The target is a VRR-NUC domain-containing protein.

Target sequence: MRESAFQKQVIKFLKEKDVWHVKYWAGSQYTKEGIPDILACIDGVFHGIELKTDVGVPSKLQLYNIRKINDSGGEAYILRPKDFESWKERWF

Starting nanobody (residues numbered sequentially along the chain): QVQLVESGGGLVQAGGSLRLSCAASGRTFGVKATGWFRQAPGKEREIVGAITRRGGRTYYADSVRGRVTISRDYAQNTVYLQMNSLKPEDTAVYYCAASNTSWFESRDAELLVSYWGQGTQVTVSS

Predicted complex (target, then binder):
């Protein structure tokens, strides 16, 4: 599955659950690199959701941002299609 | 900084039981989950299971499900791995791991580990 197709699935699911979320766009000099693809508020907790294909490798900058979000009290992680069902069960 | 110290490893016969302990110290306030990984000779390190700090939710890998139990002693800041019905393929170095995320069902859970113990050897003889 392409990452973009998986992103559409995740966003569709978040919309169905009435979850505040935003797709982070990093296309300008004023945006930061390595920010998770989807930012969401789930049950009052900030989530940074880095999307990958089942074989994609996160960059060092992506892992750094994930670590910083977690150290700040949020929930950040890598989400792959193979984990989508367990992810839904964990958070919903 | 968090330090994790494992204990309780050793030699055990197949069919036997063993309890591993992981004592955490330092700035443990931000830790949301503690769990166990293992690495057998010639294999990649794999998750065994984990428990959240809040709510005591547990996860167990399929390879050990039904044979292990993870529990937490909040007063001693210690997590236990009780292993029963041990098999020779359970022979490995077992590592305590702590994470600042509570989602450990991810197959990338190892990448999200913030702190590692030094490991304790478990050897299961036939």

All structures and binding outcomes described here were predicted computationally, and none was measured in an assay.

## Mutant 1: Trp103→Tyr

Trp103→Tyr, in the binder's CDR3, was predicted to strengthen binding. The tryptophan had packed against target Tyr77, Leu79, Asp83, Trp87, Arg90 and Trp91. Tyrosine gave up Leu79 and Asp83 but kept the rest, so the smaller ring may have fitted this largely aromatic patch more comfortably. The mutant became the parent sequence.

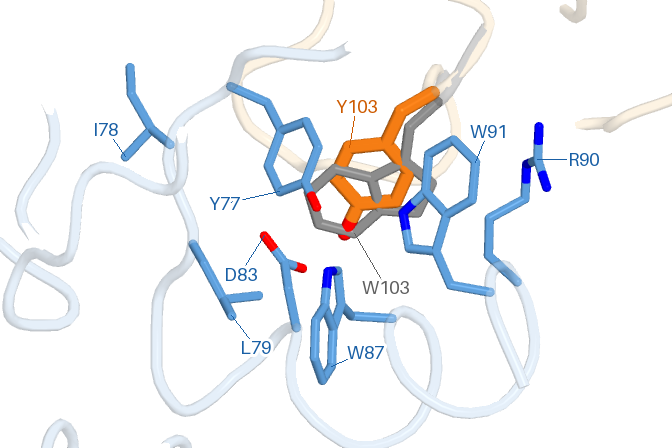
Trp103→Tyr is shown near target Tyr77, Trp87, Arg90 and Trp91, with the old side chain gray, the new one orange and target residues blue. In every panel, a dashed line is a polar contact in that particular model; the discussion ignores those that don't recur across predictions.

## Mutant 2: Arg107→Ser

The CDR3 mutant Arg107→Ser was predicted to bind more tightly. Arginine had formed a salt bridge with target Asp83, but it also lay against the positively charged Lys82. Serine kept the backbone hydrogen bond to Asp83 and replaced the salt bridge with a side-chain hydrogen bond. Relief of the repulsion from Lys82 probably outweighed the lost ion pair, and the mutation was carried forward.

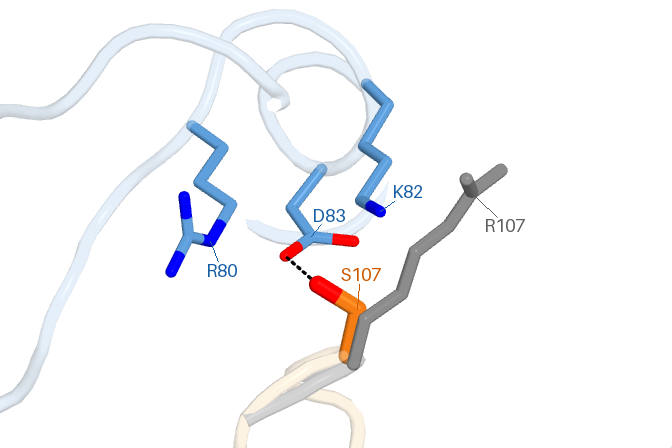
Arg107→Ser is shown with target Arg80, Lys82 and Asp83.

## Mutant 3: Ser102→His

Ser102→His in CDR3 was predicted to be severely damaging. Serine had hydrogen-bonded to target Glu75 through both backbone and side chain, and also to Arg90. The histidine mutant could not be placed reliably on the target, so its contacts were unknown. An imidazole ring may have been too bulky for a site suited to a small hydroxyl. Ser102 was retained.

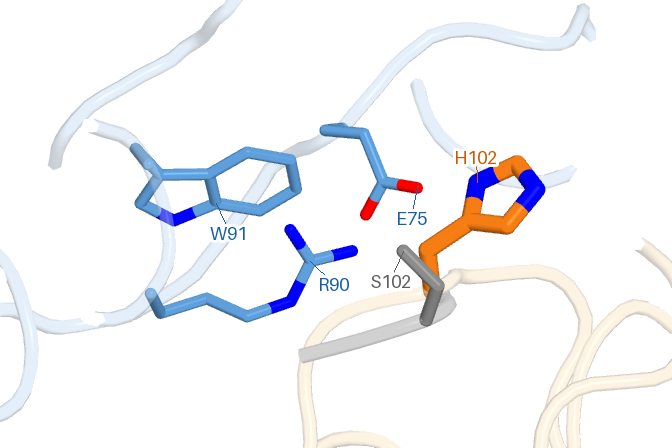
Ser102→His is overlaid on the parent's pose beside target Glu75, Arg90 and Trp91.

## Mutant 4: Tyr103→Phe

Removing the ring hydroxyl with Tyr103→Phe was predicted to weaken binding. Phenylalanine still packed against target Tyr77, Trp87 and Arg90 but no longer against Trp91. In CDR1, binder Lys32 lost its hydrogen bond to the backbone of target Gly73, and its salt bridge with Glu75 gave way to simple packing. The hydroxyl may have helped seat the ring, although no hydrogen bond was assigned to it. Tyrosine stayed in the parent sequence.

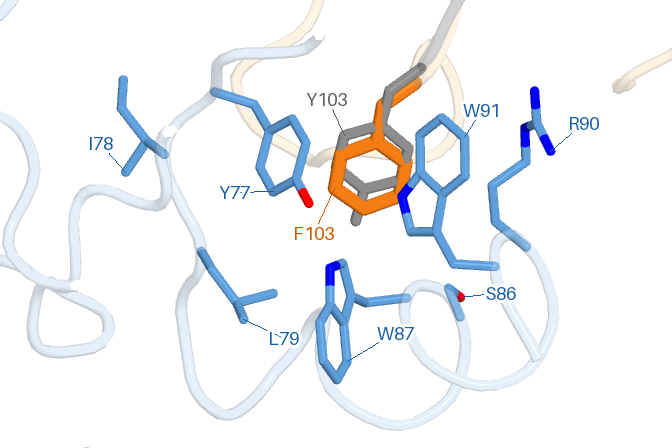
Tyr103→Phe is shown among target residues including Tyr77, Trp87, Arg90 and Trp91.

## Mutant 5: Glu110→Ala

Glu110→Ala was predicted to be tolerated, leaving binding about the same. Neither side chain made a persistent contact with the target, which suggested that the charge at this CDR3 position contributed little to recognition. The mutation was not adopted.

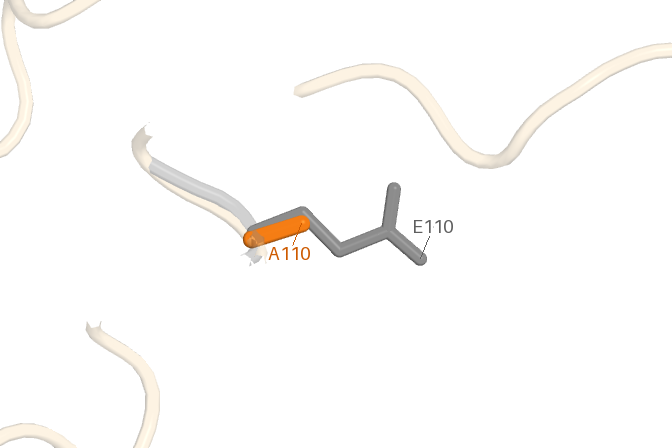
Glu110→Ala is shown with no target residue near enough to be drawn.

## Mutant 6: Ser106→Tyr

With Ser106→Tyr in CDR3, the nanobody was predicted to bind more weakly. Serine had only grazed target Ile78 and Asp83, whereas tyrosine packed against both and against Tyr77. Binder Leu111 also gained a backbone hydrogen bond to target Arg67, and binder Leu112 reached Ile66. These added contacts did not explain the result, though accommodating the ring may have strained the loop. The parent sequence kept Ser106.

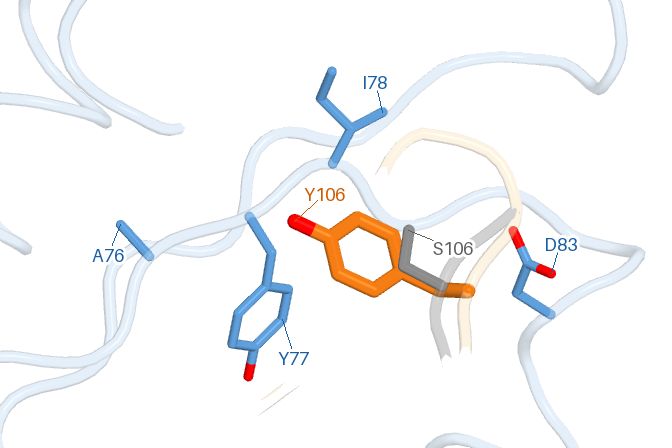
Ser106→Tyr is shown with target Ala76, Tyr77, Ile78 and Asp83.

## Mutant 7: Thr101→Ser

Thr101→Ser, also in CDR3, was predicted to boost binding. Both residues hydrogen-bonded to Glu75 on the target's strand, and the only new contact lay farther along the loop, where binder Leu111 packed against target Leu63. Dropping threonine's methyl group may have let the loop settle while preserving the hydroxyl. This mutant became the new parent sequence.

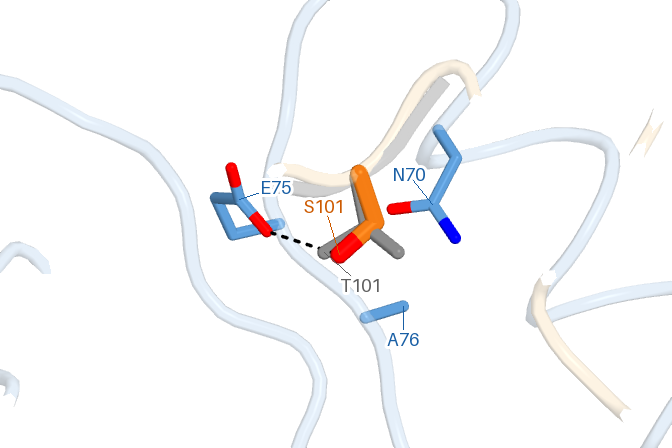
Thr101→Ser is shown with target Asn70, Glu75 and Ala76.

## Mutant 8: Tyr115→His

Tyr115→His was predicted to have little effect on binding. The tyrosine, at the end of CDR3, had only brushed target Arg67, and histidine made no lasting contact. That marginal interaction appeared dispensable, and the parent sequence was unchanged.

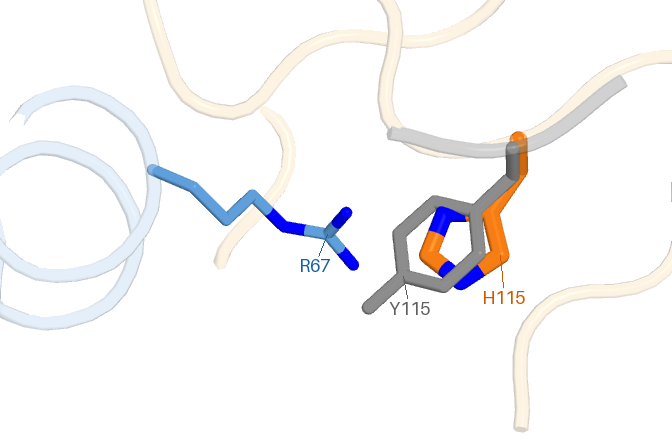
Tyr115→His is shown beside target Arg67.

## Mutant 9: Tyr103→Val

Tyr103→Val was predicted to diminish binding sharply and was rejected. Valine kept the packing against target Tyr77 and Trp91 but lost that against Trp87 and Arg90. A short, branched side chain probably could not span the patch between the target's strand and helix. Of the residues tried here, the aromatic ones were favored, and tyrosine most of all.

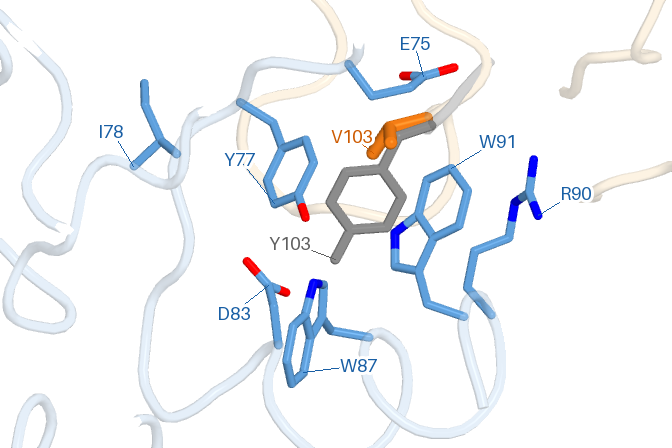
Tyr103→Val is shown among target residues including Tyr77, Trp87, Arg90 and Trp91.

## Mutant 10: Ser102→Asp

The Ser102→Asp mutant was predicted to bind far more weakly. Aspartate kept none of serine's hydrogen bonds to target Glu75 and Arg90, and the nanobody shifted. Binder Lys32 lost its hydrogen bonds to the backbone of target Gly73 and Gly74, while binder Arg54 replaced Arg57 near the like-charged target Arg90. Binder Asn100 gained a backbone hydrogen bond to target Asn70, and binder Tyr103 met target Pro58.

Repulsion from Glu75 may have driven the shift. Taken with the histidine result, this suggested that the site needed a small, neutral hydrogen-bonding residue, and Ser102 remained.

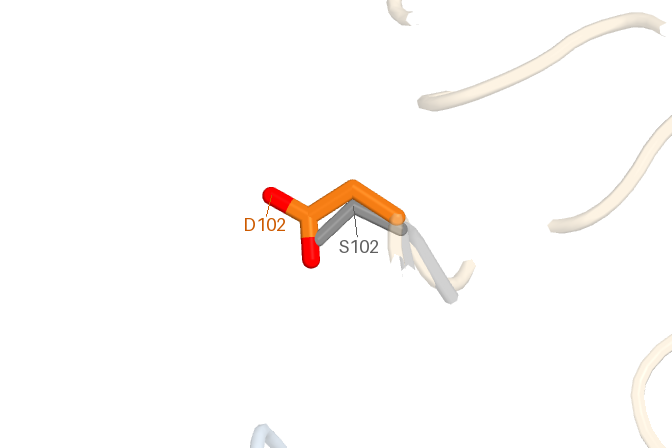
Ser102→Asp is shown with the parent overlaid on the new pose and no target residue near enough to be drawn.

## Mutant 11: Arg57→Leu

In CDR2, Arg57→Leu was predicted to be neutral for binding. Leucine preserved the packing against target Arg90 without placing a positive charge beside it, and binder Ser102 gained a backbone hydrogen bond to the same residue. The original repulsion may have been mild, since removing it brought no clear benefit. Arg57 was kept.

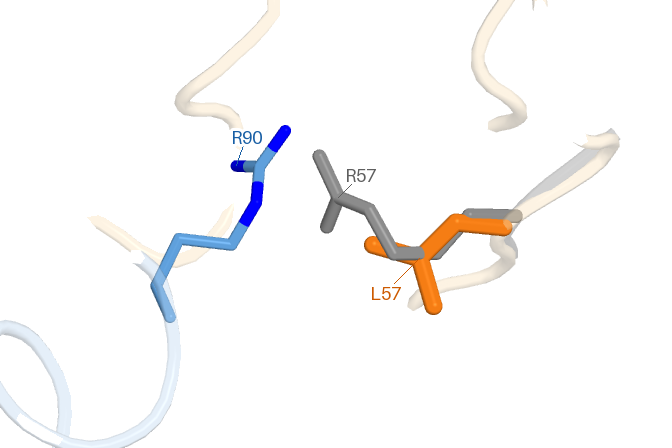
Arg57→Leu is shown beside target Arg90.

## Mutant 12: Tyr115→Asn

Predicted binding was essentially unchanged by Tyr115→Asn. Like histidine, asparagine lost the faint contact with target Arg67 and formed no stable replacement, suggesting that no ring was required here. The mutation was not carried forward.

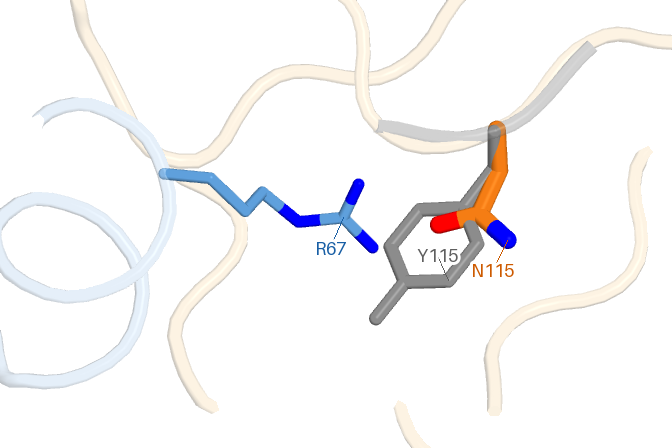
Tyr115→Asn is shown beside target Arg67.

## Mutant 13: Ser114→Val

Ser114→Val, late in CDR3, was predicted to be tolerated, with no clear gain. Serine had lain just within reach of Arg67 and Asp71 on a target helix, and valine packed against Arg67. Nonpolar contact with this flexible, charged side chain was probably worth little, and the parent sequence stood.

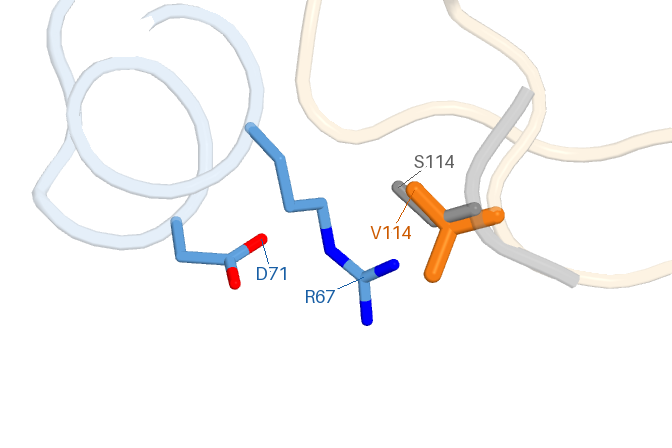
Ser114→Val is shown with target Arg67 and Asp71.

## Mutant 14: Asp108→Leu

The CDR3 mutation Asp108→Leu was predicted to weaken binding greatly. Aspartate had packed against target Ile78 and formed a salt bridge with Arg80, despite lying near the like-charged Asp83. Leucine packed against Ile78 and Arg80, and binder Leu111 reached target Pro58, but the salt bridge was gone. The ion pair appeared to matter much more than the extra packing or the relief of repulsion, so Asp108 was retained.

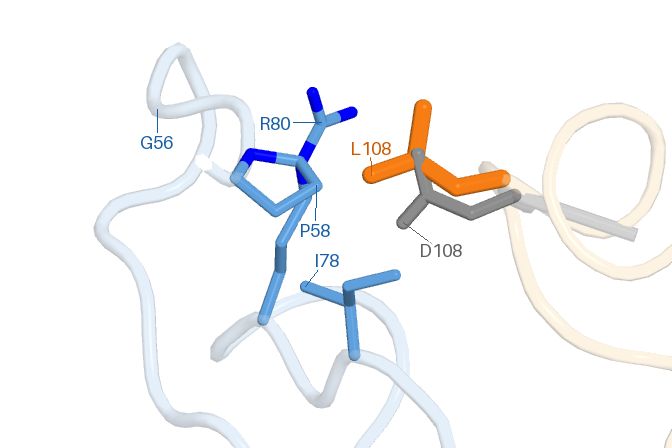
Asp108→Leu is shown with target Gly56, Pro58, Ile78 and Arg80.

## Mutant 15: Ser114→Gln

The Ser114→Gln mutant was predicted to bind about as tightly as the parent sequence. Where serine had made only glancing contact, glutamine packed against target Arg67 and hydrogen-bonded to Asp71. Binder Val113 added a backbone hydrogen bond to Arg67. As with valine, closer contact brought no evident benefit, perhaps because these charged residues were already well served by water. Serine was left in place.

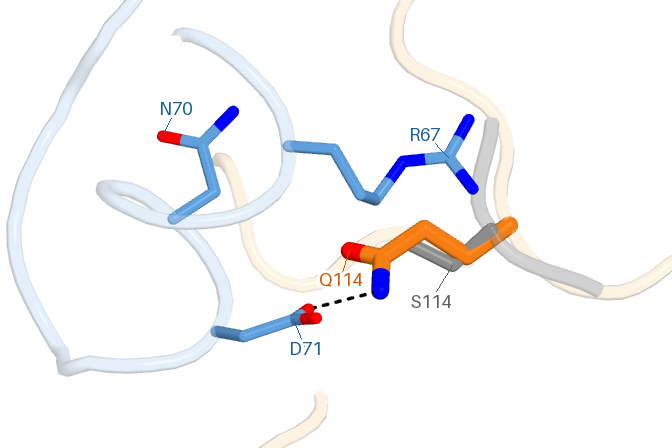
Ser114→Gln is shown with target Arg67, Asn70 and Asp71.

## Mutant 16: Leu112→Ile

Leu112→Ile in CDR3 was predicted to neither strengthen nor weaken binding appreciably. Both isomers packed against target Tyr77, so this hydrophobic contact seemed insensitive to where the side chain branched. The parent sequence kept leucine.

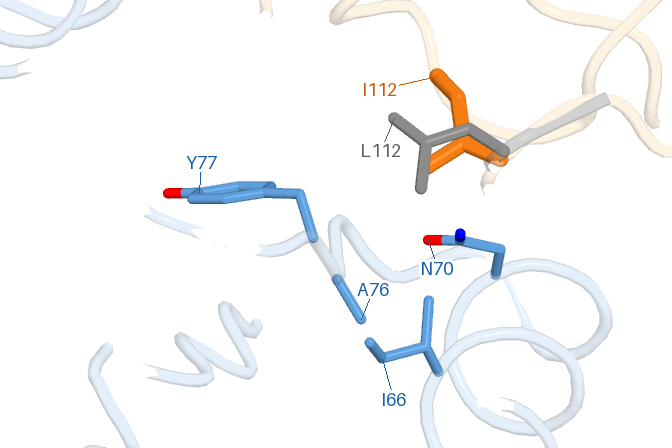
Leu112→Ile is shown with target Ile66, Asn70, Ala76 and Tyr77.

## Mutant 17: Leu111→Phe

For Leu111→Phe in CDR3, the prediction was little change in binding. Leucine had packed against target Leu63, and phenylalanine extended that contact to Pro58 and Ile78. This nonpolar surface apparently had room for a ring but did not reward it. The mutation was not adopted.

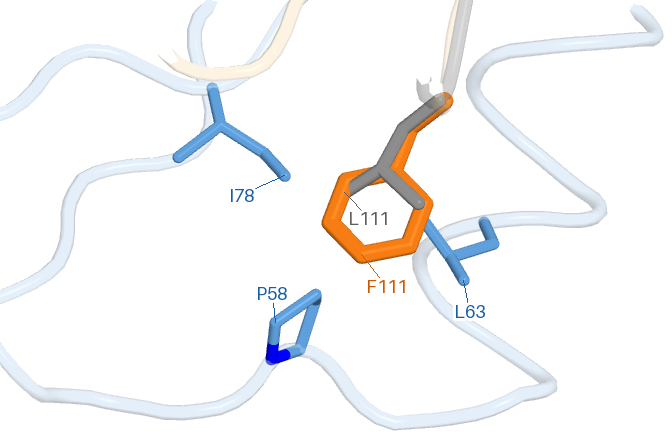
Leu111→Phe is shown with target Pro58, Leu63 and Ile78.

## Final design and what the predictions favored

The best design carried Thr101→Ser + Trp103→Tyr + Arg107→Ser. It had a confidently modelled interface and was predicted to bind much more tightly than the starting nanobody.

Final sequence: QVQLVESGGGLVQAGGSLRLSCAASGRTFGVKATGWFRQAPGKEREIVGAITRRGGRTYYADSVRGRVTISRDYAQNTVYLQMNSLKPEDTAVYYCAASNSSYFESSDAELLVSYWGQGTQVTVSS

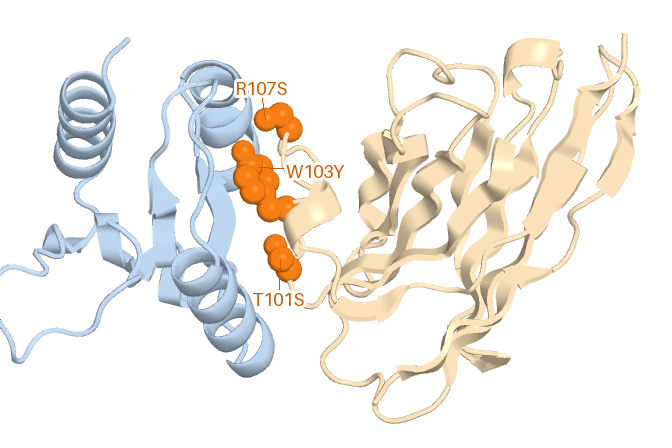
The final complex is shown with the target pale blue, the binder pale orange and the side chains that differ from the start as orange spheres.

CDR3 carried most of the modelled interface. The predictions favored small hydroxyl side chains at binder positions 101 and 102, facing target Glu75, with Ser102 also bonding to Arg90. At 103 they favored tyrosine against target Tyr77, Trp87, Arg90 and Trp91. Neutral serine suited 107, beside target Lys82 and Asp83, while 108 called for a negative charge to pair with Arg80.

Aliphatic residues sufficed at binder positions 111 and 112, against target Leu63 and Tyr77. Binder Lys32 engaged target Gly73, Gly74 and Glu75, and binder Asn100 engaged Asn70 and Asp71, but neither was mutated, so their importance was untested. The substitutions tried at 57, 110, 114 and 115 made little predicted difference.

Additional contact alone was a poor guide, as each adopted mutation made a side chain smaller while keeping its main interactions. The predictions argued against bulk or negative charge at 102, loss of the hydroxyl or ring at 103, a large aromatic residue at 106, a long positive side chain at 107, and trading the salt bridge at 108 for hydrophobic packing.